A flat, greasy stretch of protein ringed by positive charge poses an awkward problem. A binder needs oily side chains to cover the middle and acidic or polar ones to meet the rim, and a residue suited to one zone can be wasted in the other. The target here, the UPF0102 protein CAK88_00210 from Verrucomicrobiota, has such a site. Every structure and every verdict on binding below comes from computation; nothing was measured in a lab.

The target's sequence: MVQSHTSQPSTPMALVAFIVAHFSRYLNSRCRLTHRNGERWSPQEVGNYGERIACAWLRAQRTKVLYRNYRAAQGGEVDIVARQGDLLLFIEVKTRRAGGVGRPLDAVNSAKLELIERGANSWLKLLKNRRMPWRFDVIEIILTEGEKPHVNRVENVL

The 82-residue minibinder that serves as the first parent sequence: DRRRQVAVAAAILPLALKAIALGMRFDRARDRGEDDSPVRREAIATTEEALSFLRENRSLIEPDDYDFFSSFFSGDLEDARA

Predicted starting complex, target first:
């Protein structure tokens, strides 16, 4: 029996949500990255699909997704804002096709990190408790036609 | 009310499981070039029933859970219509 920081569901609906997230077709179905007419999905379509996978994956990890695609008025941005217990998570989702041109996560430039930090700070200004613990994470989604998605999480990128 | 909250969860679970199963069948039919019209129709009907049920029982569902199921079923409906 796992004694993790993952809390038990507090309501009957939370239990159902936990079960459903684990059986989500985004995590359990083989990827289809081609339209019915044979054309490959655009990079935008691939990215949108990857974000859906990331959200399902987070929910299966007992992480509450609070907001998606947050854009601060001052120009900051965050792909996913989430919470695990008392820990606030600001998450960047990186989605790519297997075998395509990809960069190691350690190649993320400082300008992108600055945008994420600005978005995070803007989000924190909306909270009464600006000292809530928080962290930046990256979720990498690797998609291969006909295979289940591969998900890697890199914690505490800053 | 705990009893009513349990009843809501008990009703949603089979609808969610059916939607998952239909989504897998839908993906498989499309991948094989088979006629997906019957699966598509059933998926739409199941998803619309679930969304209607969620709206009718919103006061018995915590906001975070409501958002999860609303998003889950809405995404399946959009996929089925595409």
């Amino acid at each position: 029996m796992v004694q993790s920081h993952t809390s038990q569901p507090s309501t009957p609906m939370a239990l159902v949500a936990f079960i459903v997230a684990h059986f989500s077709r985004y995590l359990n179905s083989r990827c289809r990255l081609t339209h019915r007419n044979g054309e490959r999905w655009s990079p935008q379509e691939v990215g949108n699909y990857g974000e859906r996978i990331a959200c399902a994956w987070l929910r299966a990890q007992r992480t509450k997704v609070l907001y998606r695609n947050y854009r601060a008025a001052q120009g900051g941005e965050v792909d996913i804002v989430a919470r695990q217990g008392d820990l606030l998570l600001f998450i960047e989702v990186k989605t790519r096709r297997a075998g395509g041109v990809g960069r190691p996560l350690d190649a993320v430039n400082s300008a992108k990190l600055e945008l994420i930090e600005r978005g995070a700070n803007s989000w924190l200004k909306l909270l009464k408790n600006r000292r809530m613990p928080w962290r930046f994470d990256v979720i990498e989604i690797i998609l291969t036609e006909g295979e289940k998605p591969h998900v890697n999480r890199v914690e505490n990128v800053l | 009310d705990r009893r009513r909250q349990v009843a809501v969860a008990a009703a949603i679970l089979p609808l969610a499981l059916k939607a998952i199963a239909l989504g897998m069948r839908f993906d498989r039919a499309r991948d094989r070039g088979e006629d997906d019209s019957p699966v598509r129709r059933e998926a739409i009907a199941t998803t619309e029933e679930a969304l209607s049920f969620l709206r009718e029982n919103r006061s018995l569902i915590e906001p975070d859970d409501y958002d999860f199921f609303s998003s889950f079923f809405s995404g399946d409906l959009e996929d089925a219509r595409a």

On the target, M13, V16, A17, V20 and F23 form the greasy strip, while R25, R32, R36, R52, R59, K64 and R68 supply positive charge around it. The binder covers the strip with its helices 1 and 3, and its helix 2 sits near R36. Each trial starts from the parent sequence, which changes only when a variant is predicted to be better.

Could V6L+R40Q boost the binder's affinity for the target? In helix 1, V6 rests against the target's P12. In helix 2, R40 sits near the target's R36, positive beside positive. No, predicted binding stays about level, and the parent sequence is kept. L6 still covers P12, Q40 makes no lasting contact, V8 gains M13, and D76 loses its salt bridge with R25. Leucine and valine are both greasy, which may be why so little changes at position 6.

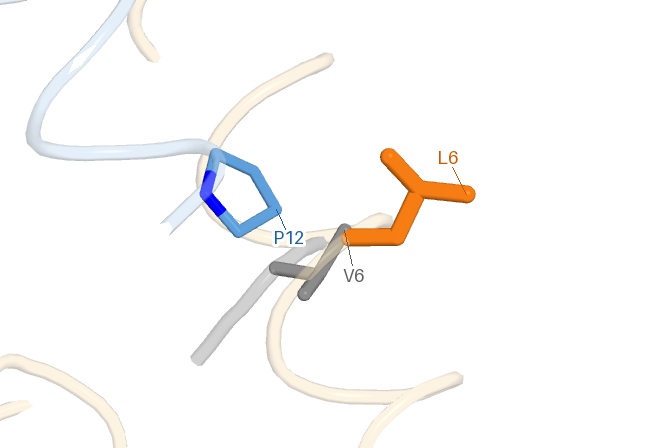
Close-up of V6L against the target's P12, with the old side chain in gray, the new one in orange and the target in blue. In every panel, a dashed line is a polar contact in that particular model; the text follows the consensus of the predictions, so the two can differ.

What is the expected affinity change for R2M+D27E+D65R? R2, at the start of helix 1, only grazes the target's P12. D27, late in the same helix, forms a salt bridge with R25. D65 in helix 3 hydrogen-bonds to T11 and to the backbone of A14, and packs against M13 and A14. A large decrease is predicted, so the parent sequence stands. The model gives no placement trustworthy enough to read new contacts from. Putting a positive charge at 65, on a target already rich in them, may contribute, but the three substitutions can't be separated.

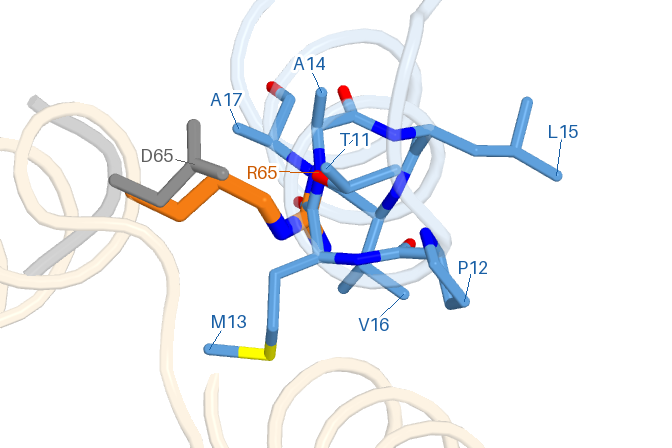
Close-up of D65R, laid onto the earlier pose, with the target's T11, M13, A14 and A17 among the residues drawn.

How is binding affected by D76E? D76, in helix 3, makes a salt bridge with the target's R25. Very positively, by prediction, and E76 joins the parent sequence. The salt bridge remains, V8 now packs against M13, and I20 lets go of F23. Glutamate carries the same charge on a longer side chain, which may suit R25 better, although contacts this similar don't account for so large a gain.

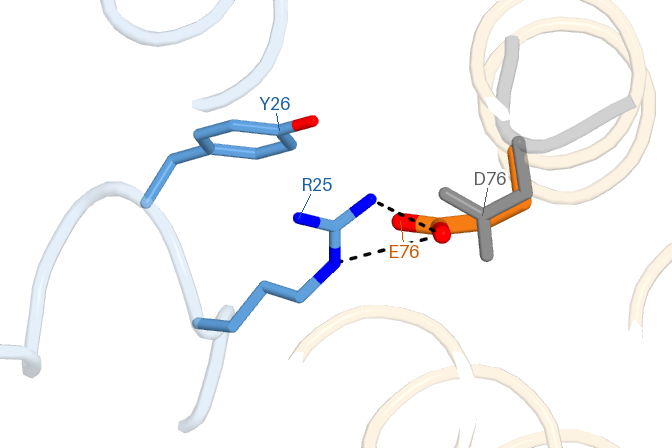
Close-up of D76E near the target's R25 and Y26, with the old binder laid onto the new pose.

Is the effect of D27L+D65F on affinity positive, negative or null? D27 pairs with the target's R25. D65 bonds to T11 and the backbone of A14, packs on M13 and A14, and makes a salt bridge with R62. Strongly negative, the model predicts, and neither change is kept. L27 just brushes R25, while F65 packs on M13, A14 and A17. I20 gains F23 and F69 gains V20, but V8 loses M13 and D67 loses K64. Giving up two acids that pair with arginines is a plausible cause, though the pair doesn't show which loss matters more.

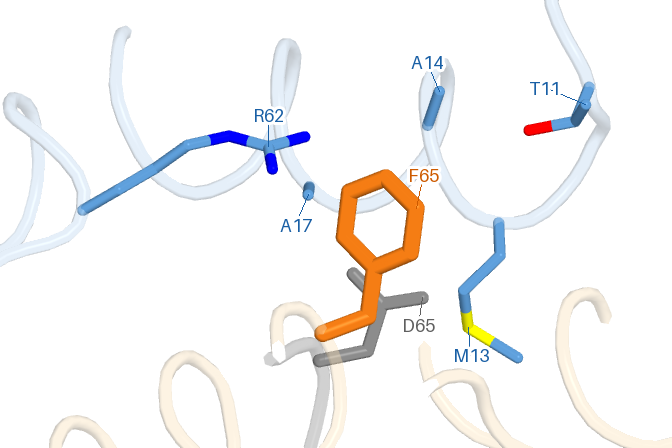
Close-up of D65F among the target's T11, M13, A14, A17 and R62.

Predict the consequence of V8A+I12L+R32A for target engagement. V8 and I12, both in helix 1, pack on the target's M13, and the backbone of the binder's R32 hydrogen-bonds to the target's R36. Probably no real change in engagement, so the parent sequence stays. A8 and A32 keep only slight contact with their old partners, and L12 still covers M13. S71 picks up K64 and the backbone of V65, while A16 loses V20. Small losses and gains may simply cancel.

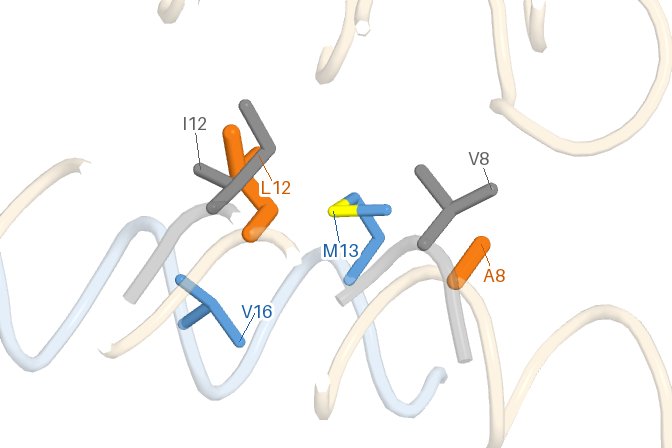
Close-up of I12L and V8A beside the target's M13 and V16.

Could R2Y+M24K+E78Y strengthen the binder's hold? R2 has no lasting contact, M24 packs on the target's R25 near the end of helix 1, and E78 in helix 3 makes a salt bridge with R68. Yes, binding is predicted to improve, and all three substitutions are carried forward. The pose shifts. Y2 covers P12, K24 stays on R25, and Y78 hydrogen-bonds to E45. I20 regains F23 and the binder's R30 packs on R32, while V8, D65 and D67 lose M13, R62 and K64 respectively. An uncharged tyrosine may suit acidic E45 better than a glutamate would, but the credit belongs to the trio.

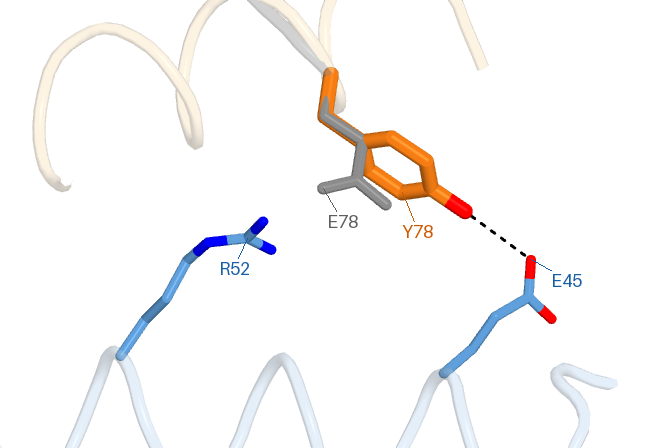
Close-up of E78Y near the target's E45 and R52, with the old binder laid onto the new pose.

What affinity change is expected for R40V+F69A? R40 packs on the target's R36 despite the matching charge. F69, in the middle of helix 3, covers M13, V16, A17 and V20. A large decrease is predicted, and the parent sequence is unchanged. V40 touches nothing lastingly and A69 only skims M13. The pose moves: Q5 reaches P12, D27 reaches S29 and D67 pairs with K64, but the binder's R30 loses the backbones of T34 and H35, and D64 loses R59. Losing a large aromatic from the greasy strip is the likeliest cause, though R40V came with it.

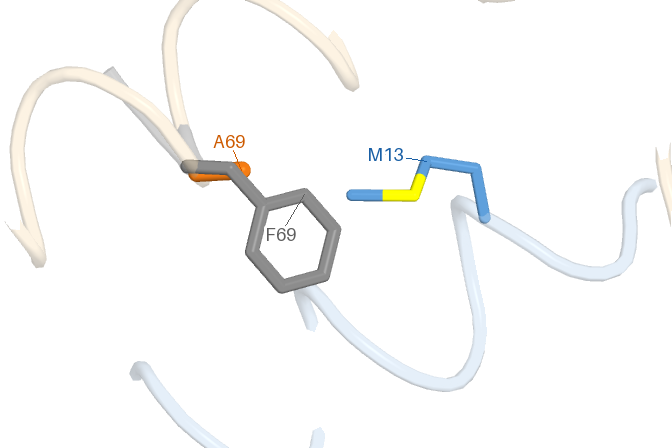
Close-up of F69A at the target's M13, with the old binder laid onto the new pose.

How is binding affected by I20S? I20, in the second half of helix 1, packs on the target's F23. It hardly is, according to the prediction, and isoleucine stays. S20 hydrogen-bonds to the backbone of R25. The binder's R30 adds H35, and E76 adds Y26, partly through its own backbone. These polar contacts may make up for the greasy one that is lost.

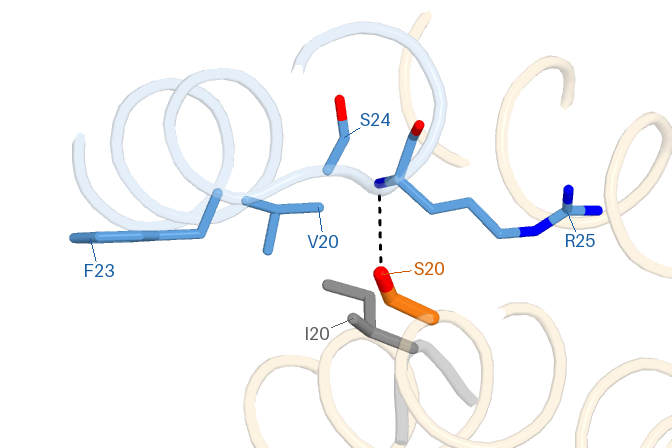
Close-up of I20S among the target's V20, F23, S24 and R25.

Is the effect of L13K+D67E+E76L on affinity positive, negative or null? L13 in helix 1 packs on the target's V16, while D67 and E76 in helix 3 make salt bridges with R68 and R25. Strongly negative, by prediction, so none is kept. K13 still lies on V16, but E67 and L76 hold nothing firmly, and the binder's R30 loses H35 and R36. Two lost charge pairs on a basic surface could explain much of this, though the trial can't divide the blame.

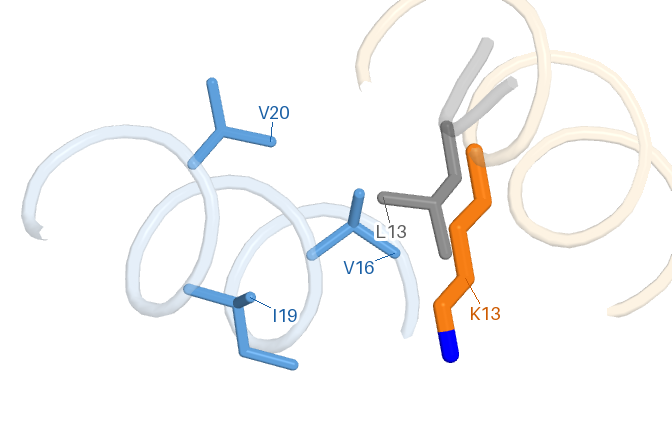
Close-up of L13K beside the target's V16, I19 and V20.

Predict the consequence of A29L+D79Q for target engagement. A29 in helix 1 has no lasting contact, and D79, near the end of helix 3, makes a salt bridge with the target's R25. Probably stronger engagement, and both substitutions enter the parent sequence. L29 still touches nothing steadily, and Q79 hydrogen-bonds to R25. Y78 now packs on E45, the backbones of S71 and A82 bond to R52 and R36, and S71 gives up R68. Trading a charge pair for a neutral hydrogen bond isn't an obvious gain, so the contacts leave the improvement partly unexplained.

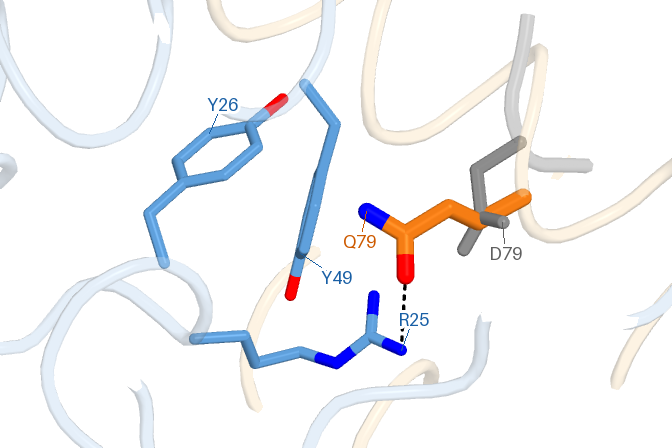
Close-up of D79Q near the target's R25, Y26 and Y49.

Could R30Y+F69Y+Q79V boost affinity? The binder's R30 packs on the target's R32 and R36 and hydrogen-bonds to the backbone of T34. F69 covers M13, V16, A17 and V20, and Q79 bonds to R25. No, binding is predicted to weaken, and the parent sequence holds. Y30 still packs on both arginines. Y69 bonds to the backbones of M13 and A17 but leaves V20, and V79 scarcely meets R25. V8 gains M13, while D65 loses the backbone of A14 and E76 stops packing on R25. Valine's side chain can't hydrogen-bond, which may hurt at 79, but no one change is isolated.

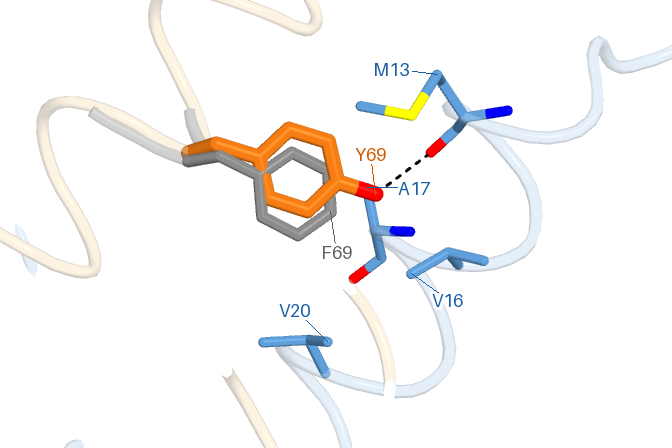
Close-up of F69Y over the target's M13, V16, A17 and V20.

What is the expected affinity change for I20W+D27W? I20 packs on the target's F23 and S24, and D27 makes its salt bridge with R25. A large decrease, so both are dropped. The pose shifts, with W20 on the target's L27 and W27 packing on R30, C31, R32 and G146 and bonding to the backbone of R30. Q5, V8 and F26 gain P12, M13 and R32, while A16, K24 and the binder's R30 lose V20, R25 and R32. Tryptophan makes plenty of contact but can't replace aspartate's charge beside R25, a likely part of the problem.

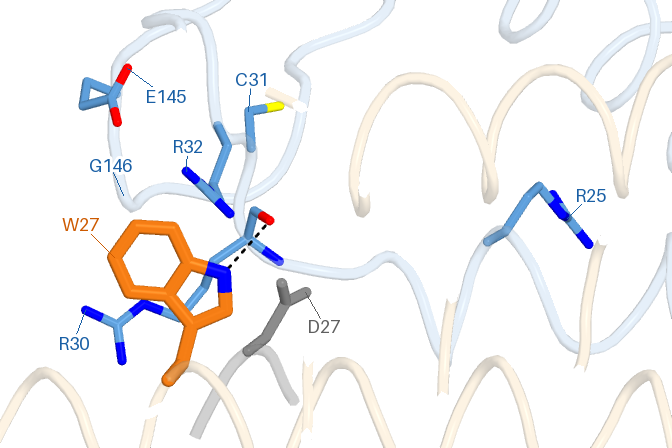
Close-up of D27W near the target's R25, R30, C31, R32 and G146.

How is binding affected by D67E+G75L? D67 makes a salt bridge with the target's R68, and G75, farther along helix 3, lies close to Y26 and R52 with little real contact. Very negatively, the model predicts, and the parent sequence remains. E67 keeps the salt bridge and L75 packs on Y26, Y49 and R52. V8 gains M13, I20 loses S24, D64's backbone loses R59, and E76 stops packing on R25. Leucine may be too bulky where glycine has no side chain at all, but the contacts alone don't explain the drop.

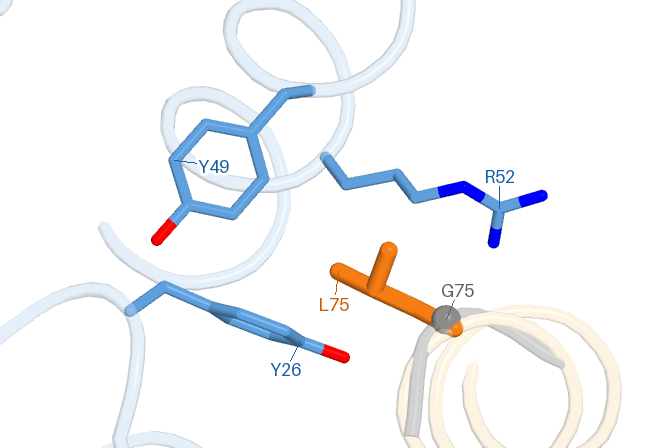
Close-up of G75L among the target's Y26, Y49 and R52.

Is the effect of Y2V+D65Y positive, negative or null? Y2 covers the target's P12. D65 bonds to T11 and the backbone of A14, packs on M13 and A14, and pairs with R59. Roughly null, by prediction, so the parent sequence is kept. V2 loses its steady contact, while Y65 packs on M13, A14, A17 and R59. L13 gains I19, V6 loses P12, and E76 no longer packs on R25. Wider aromatic packing at 65 may offset the polar contacts given up there.

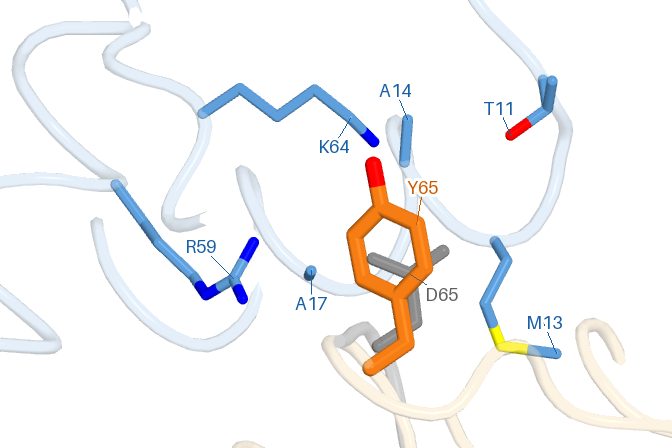
Close-up of D65Y among the target's T11, M13, A14, A17 and R59.

Predict the consequence of F68Y+E76D+Y78R for target engagement. All three sit in helix 3. F68 packs on the target's A17, V20, A21 and R59, E76 packs on and pairs with R25, and Y78 packs on W41 and E45 while bonding to E45. Probably weaker engagement, and none is adopted. Y68 keeps only A17 and R59, D76 keeps the salt bridge, and R78 ends up near R52. S71 gains R68, D67 loses it, and R40 and A82 both lose R36. Setting arginine beside arginine is unfavorable and may be part of the cause, though three changes share it.

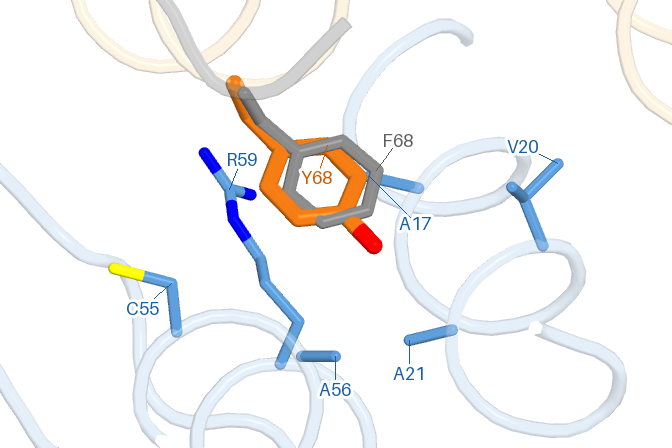
Close-up of F68Y near the target's A17, V20, A21 and R59.

Could D31E+D64T+F69Y boost affinity? D31 in helix 1 pairs with the target's R30 and R32. D64, at the start of helix 3, pairs with R59 and also bonds to it through its backbone. F69 covers M13, V16, A17 and V20. No, predicted binding stays about level, and the parent sequence carries on. E31 keeps only R30. T64 retains the backbone bond and packs on V65 and L66, while Y69 bonds to the backbones of M13 and A17 but drops V20. V8 gains M13, and D65 loses its bonds to T11 and A14. Tyrosine keeps an aromatic ring on the greasy strip, which may limit the cost at 69.

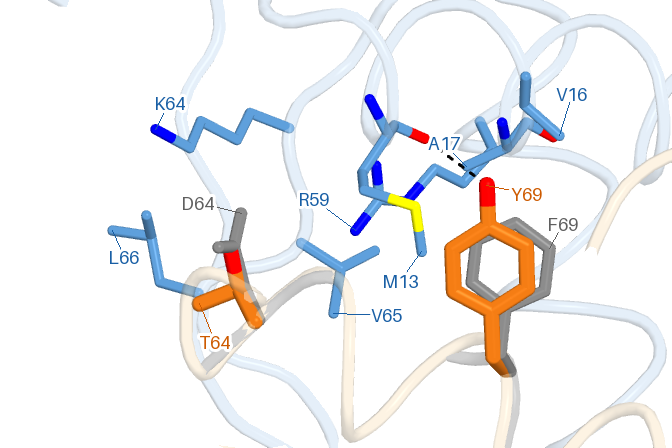
Close-up of F69Y and D64T near the target's M13, V16, A17, R59, V65 and L66.

What affinity change is expected for D27W by itself? D27 holds its salt bridge with the target's R25. A large decrease, so aspartate stays. W27 bonds to the backbone of the target's R30 and packs on R30, R32 and G146. F68 gains A56, and Q79 and A82 gain R32, but K24 loses R25 and the binder's R30 loses R32 and T34. With no other substitution involved, the drop belongs to D27W, and the lost charge pair is the plainest explanation.

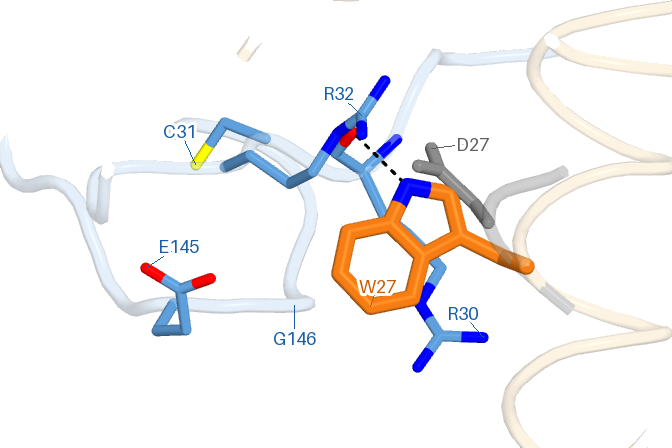
Close-up of D27W near the target's R30, C31, R32 and G146, with the old binder laid onto the new pose.

How is binding affected by Y78F+A80H? Y78 packs on the target's W41 and E45 and bonds to E45, and A80, near the end of the chain, barely reaches R36. Positively, by prediction, and both join the parent sequence. F78 gives up the hydrogen bond but packs on H35, W41 and E45, while H80 makes only slight contact with R25 and R36. K24 bonds to the backbone of F23, F72 reaches S24, and E76's backbone bonds to Y26. In exchange, the binder's R30 stops packing on R36, D65 loses the backbone of A14, and F68 loses V20. A greasier ring may sit well beside H35 and W41, though A80H could also contribute.

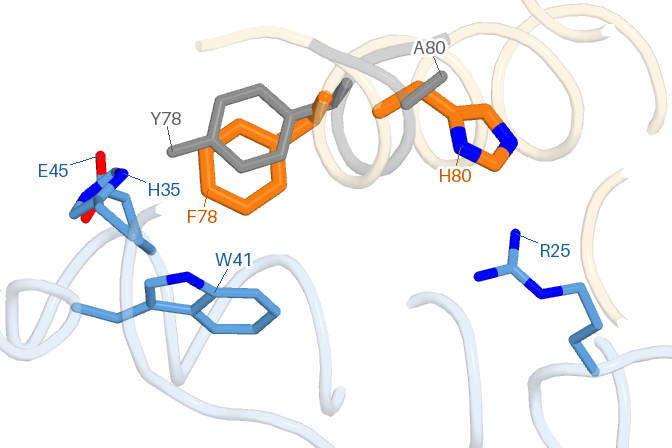
Close-up of Y78F and A80H near the target's R25, H35, W41 and E45.

Is the effect of I12V+D64M on affinity positive, negative or null? I12 packs on the target's M13. D64 pairs with R59 and K64, packs on L66, and bonds to R59 through its backbone. Null, or close to it, by prediction, so the parent sequence is unchanged. V12 still covers M13. M64 keeps the backbone bond and packs on V65, L66 and Y67, greasy contact that may compensate for the lost charge pairs.

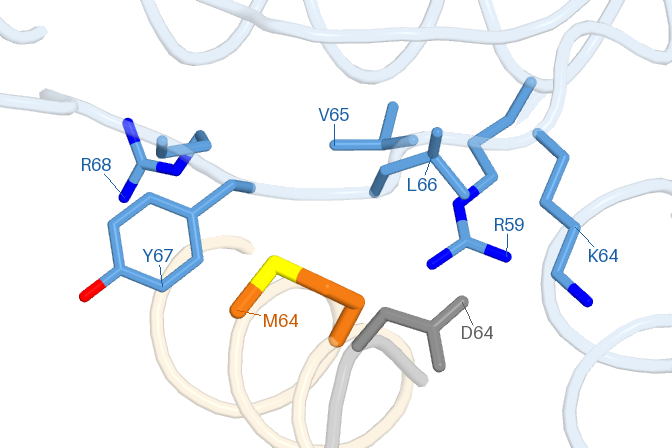
Close-up of D64M among the target's R59, K64, V65, L66 and Y67.

The best design overall is therefore the parent sequence that emerged from Y78F+A80H. It differs from the starting design by R2Y, M24K, A29L, D76E, E78F, D79Q and A80H, and is predicted to bind far better: DYRRQVAVAAAILPLALKAIALGKRFDRLRDRGEDDSPVRREAIATTEEALSFLRENRSLIEPDDYDFFSSFFSGELFQHRA

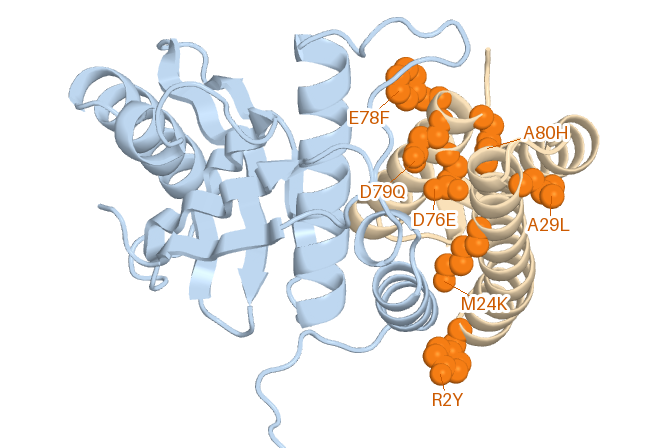
The whole final complex, with the target in pale blue, the binder in pale orange and the side chains that differ from the start as orange spheres.

What does this target want from a binder? The predictions favor a greasy core with an acidic rim. Along helix 1, V6, A9, I12, L13, A16 and I20 cover the strip from P12 to F23. Modest swaps among greasy residues at 6 and 12 appear tolerable, and even I20S costs little. In helix 3, F68, F69 and F72 fill the middle. An aromatic looks wise at 69, where tyrosine appears in one level and one weaker variant, and alanine in a much weaker one.

Around the rim, the clearest lessons come from single substitutions: keep aspartate at 27, and prefer glutamate to aspartate at 76, both facing R25. Position 78 seems to suit an aromatic near W41 and E45. Positions 64 and 65 are more forgiving, since threonine or methionine at 64 and tyrosine at 65 appear in variants that hold level.

The things to avoid are bulk or grease in place of the acid at 27, and probably loss of the acid at 76. Added positive charge at 65 or 78, and a large side chain at G75, also look risky, but those changes were only tried in company, so the warnings are tentative. More contact isn't automatically better: W27 touches several target residues and is still predicted to bind far worse than the aspartate it replaces.